# Tuning a minibinder against the ribonuclease VapC

The starting design is a 94-residue minibinder that meets its target with two helices and the loop between them. That target is the ribonuclease VapC from a Chloroflexota bacterium.

Target sequence: MPVFLDTNIILRHLLRDDEEKAYRCKDFLSQLEQAKIKARTSDIVIHEVVFVLERTYRQPKAEIRDLLLPIILFPGLILPGKRQYARAFDLYVGKNISFADASNAALMERLNITEVVSYDLHFDRIEGLKRIEP

Starting design: MSREERSAIMKERGLELLSNPEVALEFMRRYLKRLSERAGDREVRRAARRVVRRIERAQRSGDTSDETMRRLARAFRRAVRRQIRKLREAARRR

Predicted starting complex, target first:
């Protein structure tokens, strides 16, 4: 049974707030990259990492994509549907929309859903989607 | 610490996780390409551009030997550290 990878393992390595813990997080993540170990994570963890980097640390969307997408795709990291994150990040960066909206848009594309009921005008920027108000 | 300095530090930390040469080369190329176009300091932009050309040459030739990857990683780190230094210098003038 794999362990669960929490948000702070990714953040401690990237932010280097505590050198000793950062080193241990690096080692764990490197083992996931090499498929020497497996760990499960969730979409909630990925979204929290994005939120912290974007909102707390004011990182540009393209820099967040470049940092996180490789980590999400580590062979040892178990996350159902993780391949869809490449498309989600493309929308996040290219359409300048929230990561939540980008993730949902990528899901709609995969499921061939072309209409979204929403008051959020950001969906109007996504080609192939039709926004409908209730 | 500025968001640009934080970004530079995190890119070094991100590269440390990447052992696949194709993935590591593209990671380095993307960040340095941005620096070459957008960094405030002219010398940072020039240094980044030189390393981007070396990375692109390695990508085209398929040269991902350990020695090539170590040399490019060192070049990447030097460019990142130059950016950090210049950002810190600019911050002290404010």
């Amino acid at each position: 049974m794999p362990v669960f990878l929490d948000t702070n393992i990714i953040l401690r390595h990237l932010l280097r707030d505590d050198e000793e813990k950062a080193y241990r997080c690096k080692d764990f993540l490197s083992q996931l990259e090499q498929a020497k170990i497996k760990a499960r994570t969730s979409d909630i963890v990925i979204h929290e990492v994005v939120f912290v980097l974007e909102r707390t640390y004011r990182q540009p969307k393209a820099e967040i994509r470049d940092l996180l997408l490789p980590i999400i795709l580590f062979p040892g990291l178990i996350l159902p549907g993780k391949r869809q994150y490449a498309r989600a990040f493309d929308l996040y960066v290219g359409k300048n929309i929230s990561f939540a909206d980008a993730s949902n848009a990528a899901l709609m594309e995969r499921l061939n859903i072309t209409e979204v009921v929403s008051y959020d005008l950001h969906f109007d920027r996504i080609e192939g989607l039709k926004r409908i108000e209730p | 610490m500025s968001r640009e300095e934080r970004s530079a530090i995190m890119k070094e930390r991100g590269l440390e996780l990447l052992s696949n040469p194709e993935v590591a080369l593209e990671f380095m190329r993307r960040y340095l390409k941005r620096l070459s176009e957008r960094a405030g300091d002219r010398e940072v932009r020039r240094a980044a551009r030189r390393v981007v050309r070396r990375i692109e040459r390695a990508q085209r030739s398929g040269d991902t030997s350990d020695e090539t990857m170590r040399r490019l990683a060192r070049a990447f780190r030097r460019a990142v550290r130059r950016q950090i230094r210049k950002l810190r210098e600019a911050a002290r003038r404010r």

The binder's first helix runs from the target's Tyr57, Arg58 and Gln59, past Leu14 and Leu67, to His13 and Lys26. The loop reaches the target's Phe74 and Glu33, and the second helix lies against its Glu63, Asp66 and Leu67.

Every structure and outcome here is computed, and no experiment backs any of them. Each trial makes one swap in the incumbent, the best design so far, and is judged against it.

## Trial 1: R13H

Q: The binder's Arg13, in the first helix, rests against the target's His13, Leu14 and Arg16, with a backbone hydrogen bond to His13. What happens with histidine there?

A: Predicted affinity is far lower. The variant finds no reliable placement on the target, so no contacts can explain why.

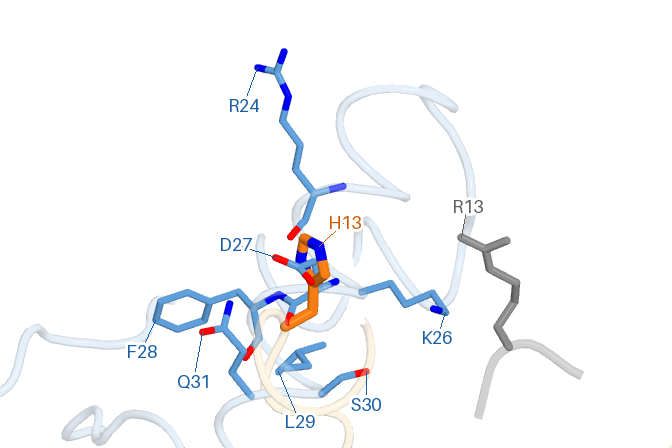
R13H overlaid on the earlier pose, with the old side chain gray, the new one orange and target residues, including Lys26, Leu29 and Ser30, blue. Only one of the repeated predictions is pictured each time, with dashes for its possible hydrogen bonds; the text follows the consensus of the predictions, so the two can differ.

## Trial 2: R30E

Q: In the second helix, the binder's Arg30 forms a salt bridge with the target's Asp66 but also lies near its Arg65. How does reversing the charge fare?

A: It comes out behind in the prediction. Glu30 puts a negative charge beside the target's Asp66, probably turning attraction into repulsion, although the binder's Lys11 now pairs with that aspartate.

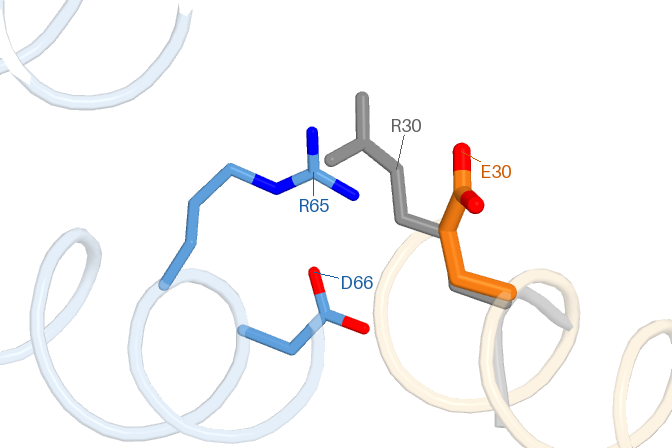
R30E with the target's Arg65 and Asp66.

## Trial 3: I9H

Q: The binder's Ile9, in the first helix, makes no lasting contact with the target. Does histidine change anything?

A: Predicted affinity is higher, and I9H joins the incumbent. His9 makes no lasting contact either, but the binder's Arg13 gains hydrogen bonds to the backbone of the target's Leu14 and Leu15. The benefit may be indirect.

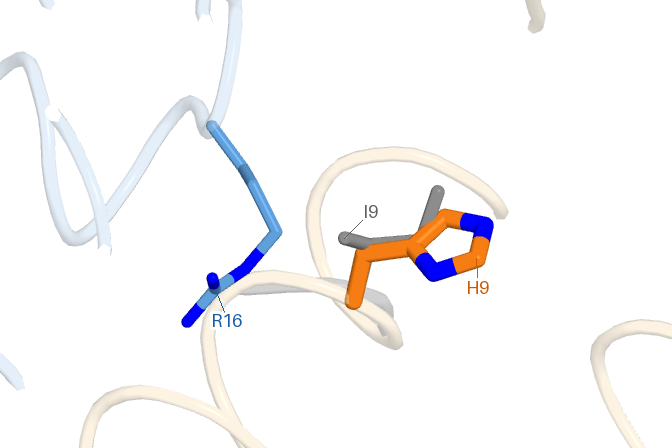
I9H with the target's Arg16.

## Trial 4: L18A

Q: The binder's Leu18 sits in the loop, against the target's Phe74. What does trimming it to alanine do?

A: The variant falls far behind in the prediction. Ala18 only grazes the target's Glu33, and the binder's Leu17 loses touch with the target's Lys26. A methyl group is probably too short to cover the phenylalanine ring.

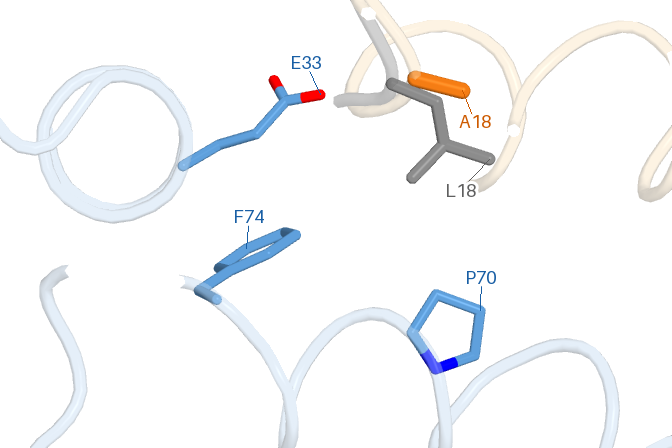
L18A with the target's Glu33, Pro70 and Phe74.

## Trial 5: R13K

Q: The binder's Arg13 now bonds to the target's backbone at Leu14 and Leu15, on top of its original contacts. How does lysine, also positive, compare?

A: Predicted affinity is lower. Lys13 keeps the original contacts but lacks the added hydrogen bonds, and the binder's Met10 leaves the target's Leu53. Whether either loss causes the drop is unclear.

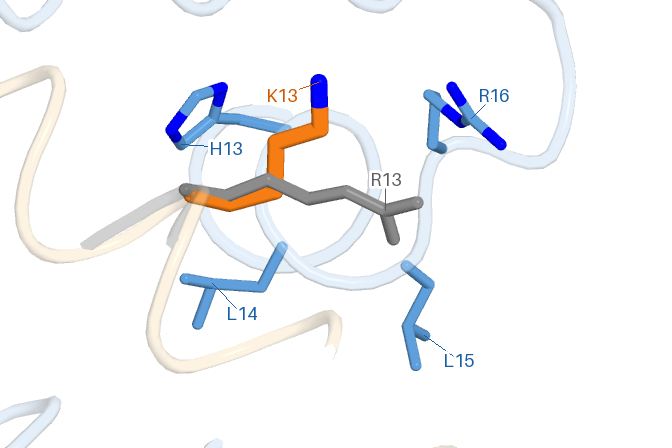
R13K with the target's His13, Leu14, Leu15 and Arg16.

## Trial 6: R6L

Q: Early in the first helix, the binder's Arg6 leans on the target's Tyr57. What about leucine?

A: Leucine comes out ahead in the prediction, so the incumbent now carries I9H/R6L. Leu6 touches the target's Leu15 as well as Tyr57, and the binder's Ser7 gains a hydrogen bond to the target's Gln59. This greasy patch probably suits a nonpolar side chain better than a charged one.

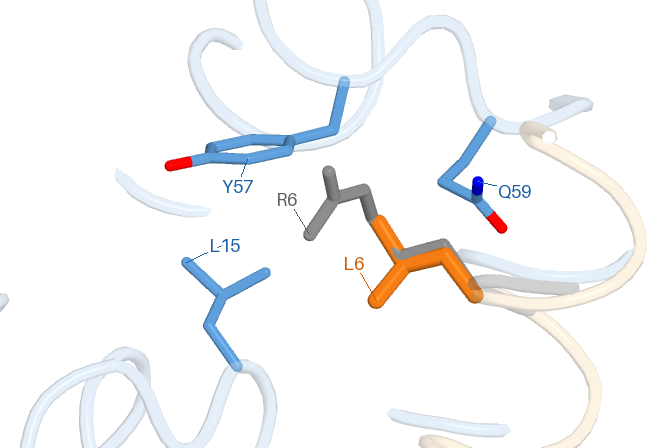
R6L with the target's Leu15, Tyr57 and Gln59.

## Trial 7: L17I

Q: At the end of the first helix, the binder's Leu17 nestles among the target's His13, Lys26, Leu29, Ile71 and Phe74. Does its isomer behave differently?

A: Predicted affinity is essentially unchanged, and the incumbent stays. Ile17 meets the same neighbours, suggesting that the pocket accepts either branching pattern.

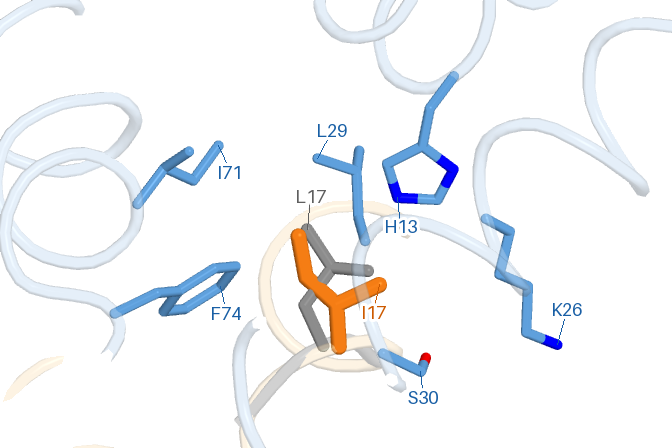
L17I with the target's His13, Lys26, Leu29, Ile71 and Phe74.

## Trial 8: F27K

Q: The binder's Phe27, in the second helix, lies against the target's Asp66 and Leu67. How does lysine do beside that pair?

A: Predicted affinity is far lower, and the model cannot place the variant with confidence. Lysine could in principle pair with the aspartate, but the ring's nonpolar cover of the target's Leu67 probably matters more.

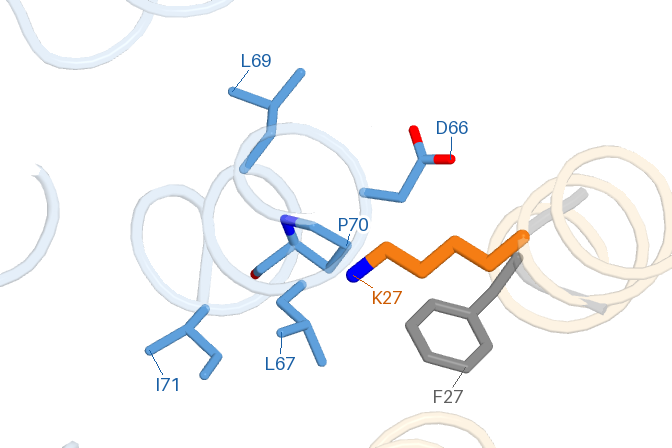
F27K overlaid on the earlier pose, with the target's Asp66, Leu67, Pro70 and Ile71.

## Trial 9: R13E

Q: The binder's Arg13 lies close to a like charge, the target's Arg16. What follows from making it glutamate?

A: The swap ends up behind in the prediction. Glu13 does form a salt bridge with the target's Arg16, but the hydrogen bonds to the Leu14 and Leu15 backbone go, and the binder's Arg3 nears the target's positive Arg58. The cause is uncertain, but a new salt bridge does not guarantee a gain.

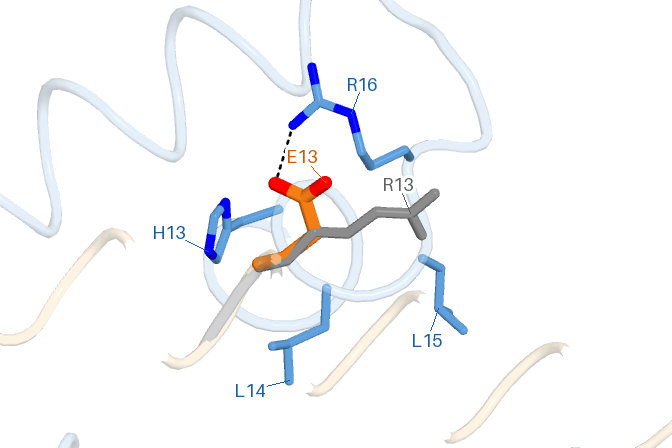
R13E with the target's His13, Leu14, Leu15 and Arg16.

## Trial 10: L18H

Q: The binder's Leu18 covers the target's Phe74. What if a histidine ring takes its place?

A: Predicted affinity is much lower. His18 rests on the target's Pro70 instead, and contacts with the target's Glu33, Leu53 and Glu63 are lost elsewhere. A polar ring seems a poor substitute for leucine's hydrophobic surface.

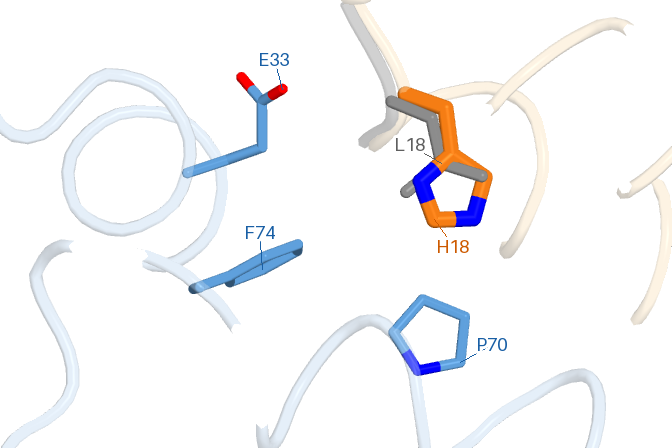
L18H with the target's Glu33, Pro70 and Phe74.

## Trial 11: L17Y

Q: The binder's Leu17 occupies the pocket by the target's Leu29, Ile71 and Phe74, and also touches its Lys26. How does tyrosine fare there?

A: Tyrosine comes out behind in the prediction. It keeps most of the neighbours but trades the target's Lys26 for Ser30. Since isoleucine is tolerated, the larger, hydroxyl-tipped ring probably fits less well than a compact aliphatic group.

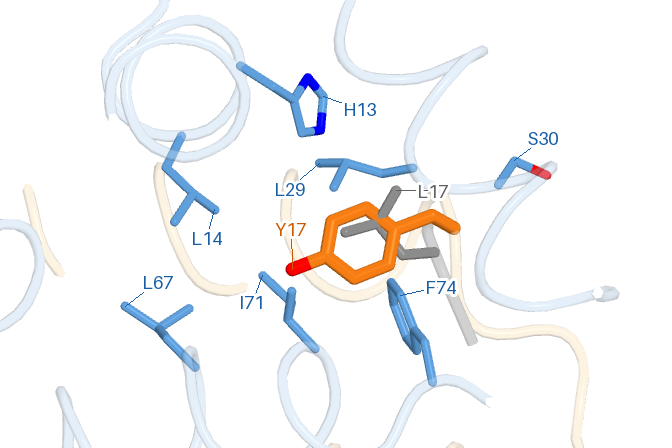
L17Y with the target's His13, Leu29, Ser30, Ile71 and Phe74.

## Trial 12: R13V

Q: The binder's Arg13 stretches along the target from His13 to Arg16. What does a short, uncharged valine do?

A: It draws level in the prediction, leaving the incumbent in place. Val13 still touches the target's His13 and Arg16, but gives up Leu14 and the bonds to the Leu14 and Leu15 backbone. Losing those bonds therefore cannot alone explain the lysine and glutamate results.

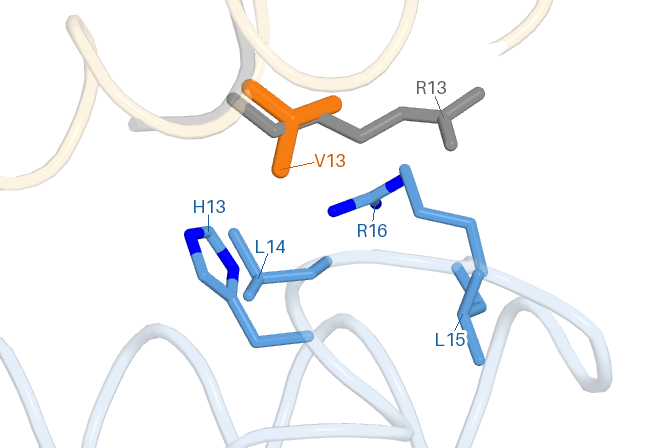
R13V with the target's His13, Leu14, Leu15 and Arg16.

## Trial 13: L18K

Q: Lysine has a long hydrocarbon stem and a charged tip. What happens when it replaces the binder's Leu18 against the target's Phe74?

A: The variant lands far behind in the prediction, with no dependable binding arrangement. Taken with alanine and histidine, this suggests that the position needs both bulk and hydrophobicity.

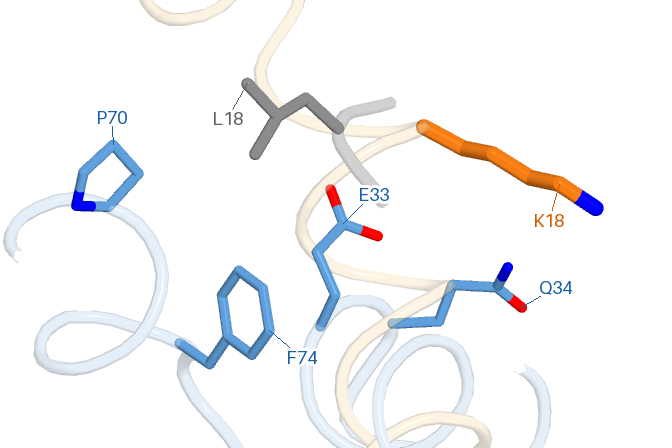
L18K overlaid on the earlier pose, with the target's Glu33, Gln34, Pro70 and Phe74.

## Trial 14: R13M

Q: Methionine is long and flexible but neutral. How does it compare with the binder's Arg13 against the target's His13, Leu14 and Arg16?

A: Predicted affinity is about the same, so arginine stays. Met13 keeps that packing and the backbone bond to the target's His13. Perhaps shedding the repulsion from the target's Arg16 offsets the lost side-chain hydrogen bonds.

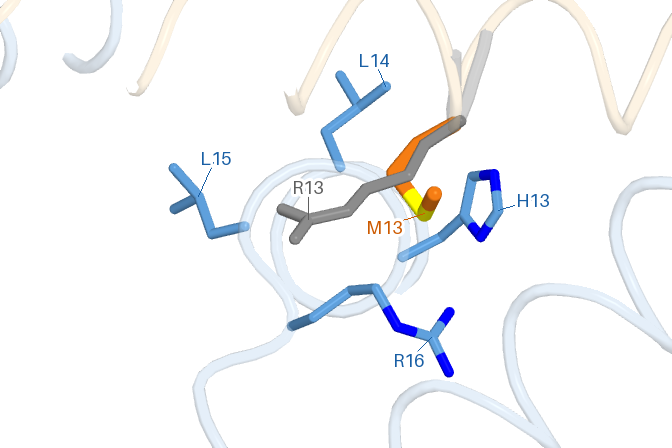
R13M with the target's His13, Leu14, Leu15 and Arg16.

## Trial 15: K11F

Q: In the first helix, the binder's Lys11 touches the target's Leu67 and holds its Glu63 by a salt bridge and a hydrogen bond. What does phenylalanine do?

A: Predicted affinity is higher, and the incumbent becomes I9H/R6L/K11F. Phe11 spreads over the target's Glu63, Asp66 and Leu67, while the binder's Ser7 moves its hydrogen bond from the target's Gln59 to Glu63. Broad packing seems to outweigh the lost charge pair.

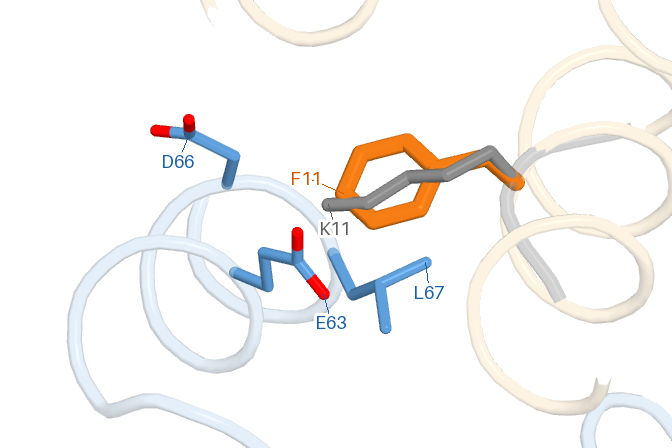
K11F with the target's Glu63, Asp66 and Leu67.

## Trial 16: F11L

Q: The binder's Phe11 lies across the target's Glu63, Asp66 and Leu67. How does leucine, also hydrophobic, compare?

A: Leucine falls behind in the prediction. It reaches only the target's Leu67, and the binder's Arg34 loses its salt bridge with the target's Glu63. The ring's breadth probably counts as well as its greasiness.

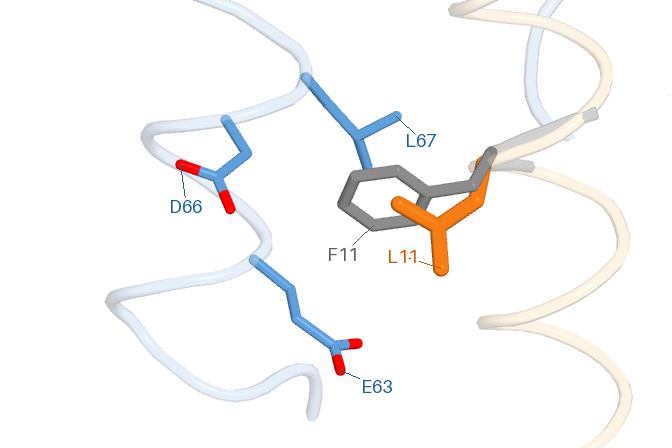
F11L with the target's Glu63, Asp66 and Leu67.

## Trial 17: R13H

Q: The binder's Arg13 still lies along the target's His13 to Arg16. What does histidine do now that the incumbent carries I9H/R6L/K11F?

A: This time predicted affinity holds about steady, and the incumbent stays. The new histidine touches the target's His13 and Arg16 and bonds to its Leu14 backbone. The intervening swaps may together steady the interface enough to tolerate it, though none can be singled out.

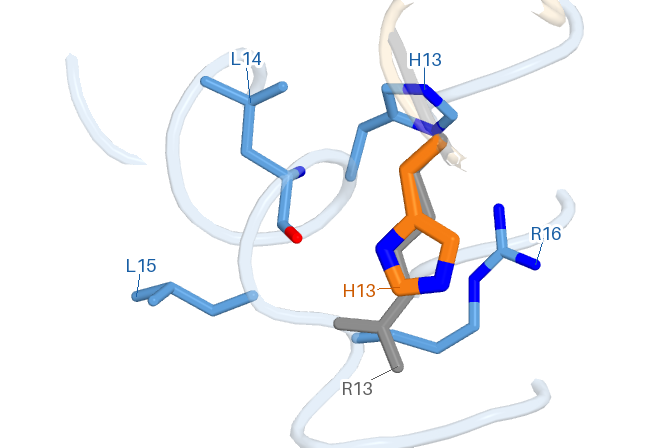
R13H with the target's His13, Leu14, Leu15 and Arg16.

## What this target wants

The best design carries R6L/I9H/K11F, and its predicted affinity is far higher than the starting design's, with a confidently modelled interface.

Final design: MSREELSAHMFERGLELLSNPEVALEFMRRYLKRLSERAGDREVRRAARRVVRRIERAQRSGDTSDETMRRLARAFRRAVRRQIRKLREAARRR

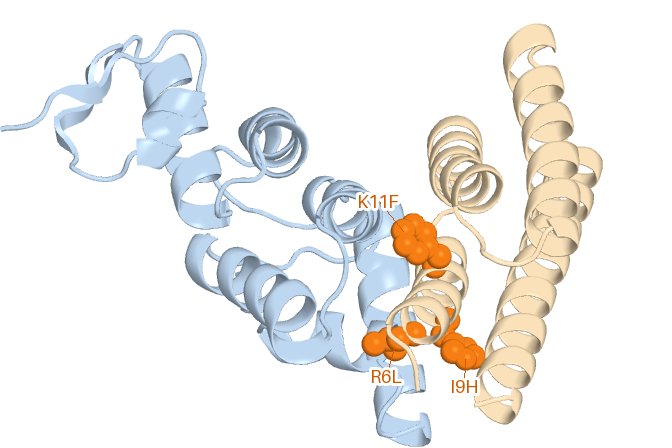
The final complex, with the target pale blue, the binder pale orange and the side chains changed by R6L/I9H/K11F as orange spheres.

The predictions favor nonpolar packing at several binder positions. Leu18 belongs against the target's Phe74, and Leu17 or isoleucine in the adjoining pocket. Phe11 and Phe27 supply broad rings over the target's Asp66 and Leu67, while Leu6 covers its Leu15 and Tyr57.

Among the binder's polar residues, the predictions favor Arg30 opposite the target's Asp66, and His9 despite its lack of steady contact. Position 13 accepts arginine, valine or methionine, and histidine only in the later background. The binder's Met10, Ser19 and Arg34 also engage the target, but no trial tests them.

The predictions argue against small or polar residues at binder position 18, tyrosine at 17, lysine at 27, glutamate at 30, and lysine or glutamate at 13. At position 11, neither lysine's salt bridge nor leucine's smaller surface is predicted to match the aromatic ring.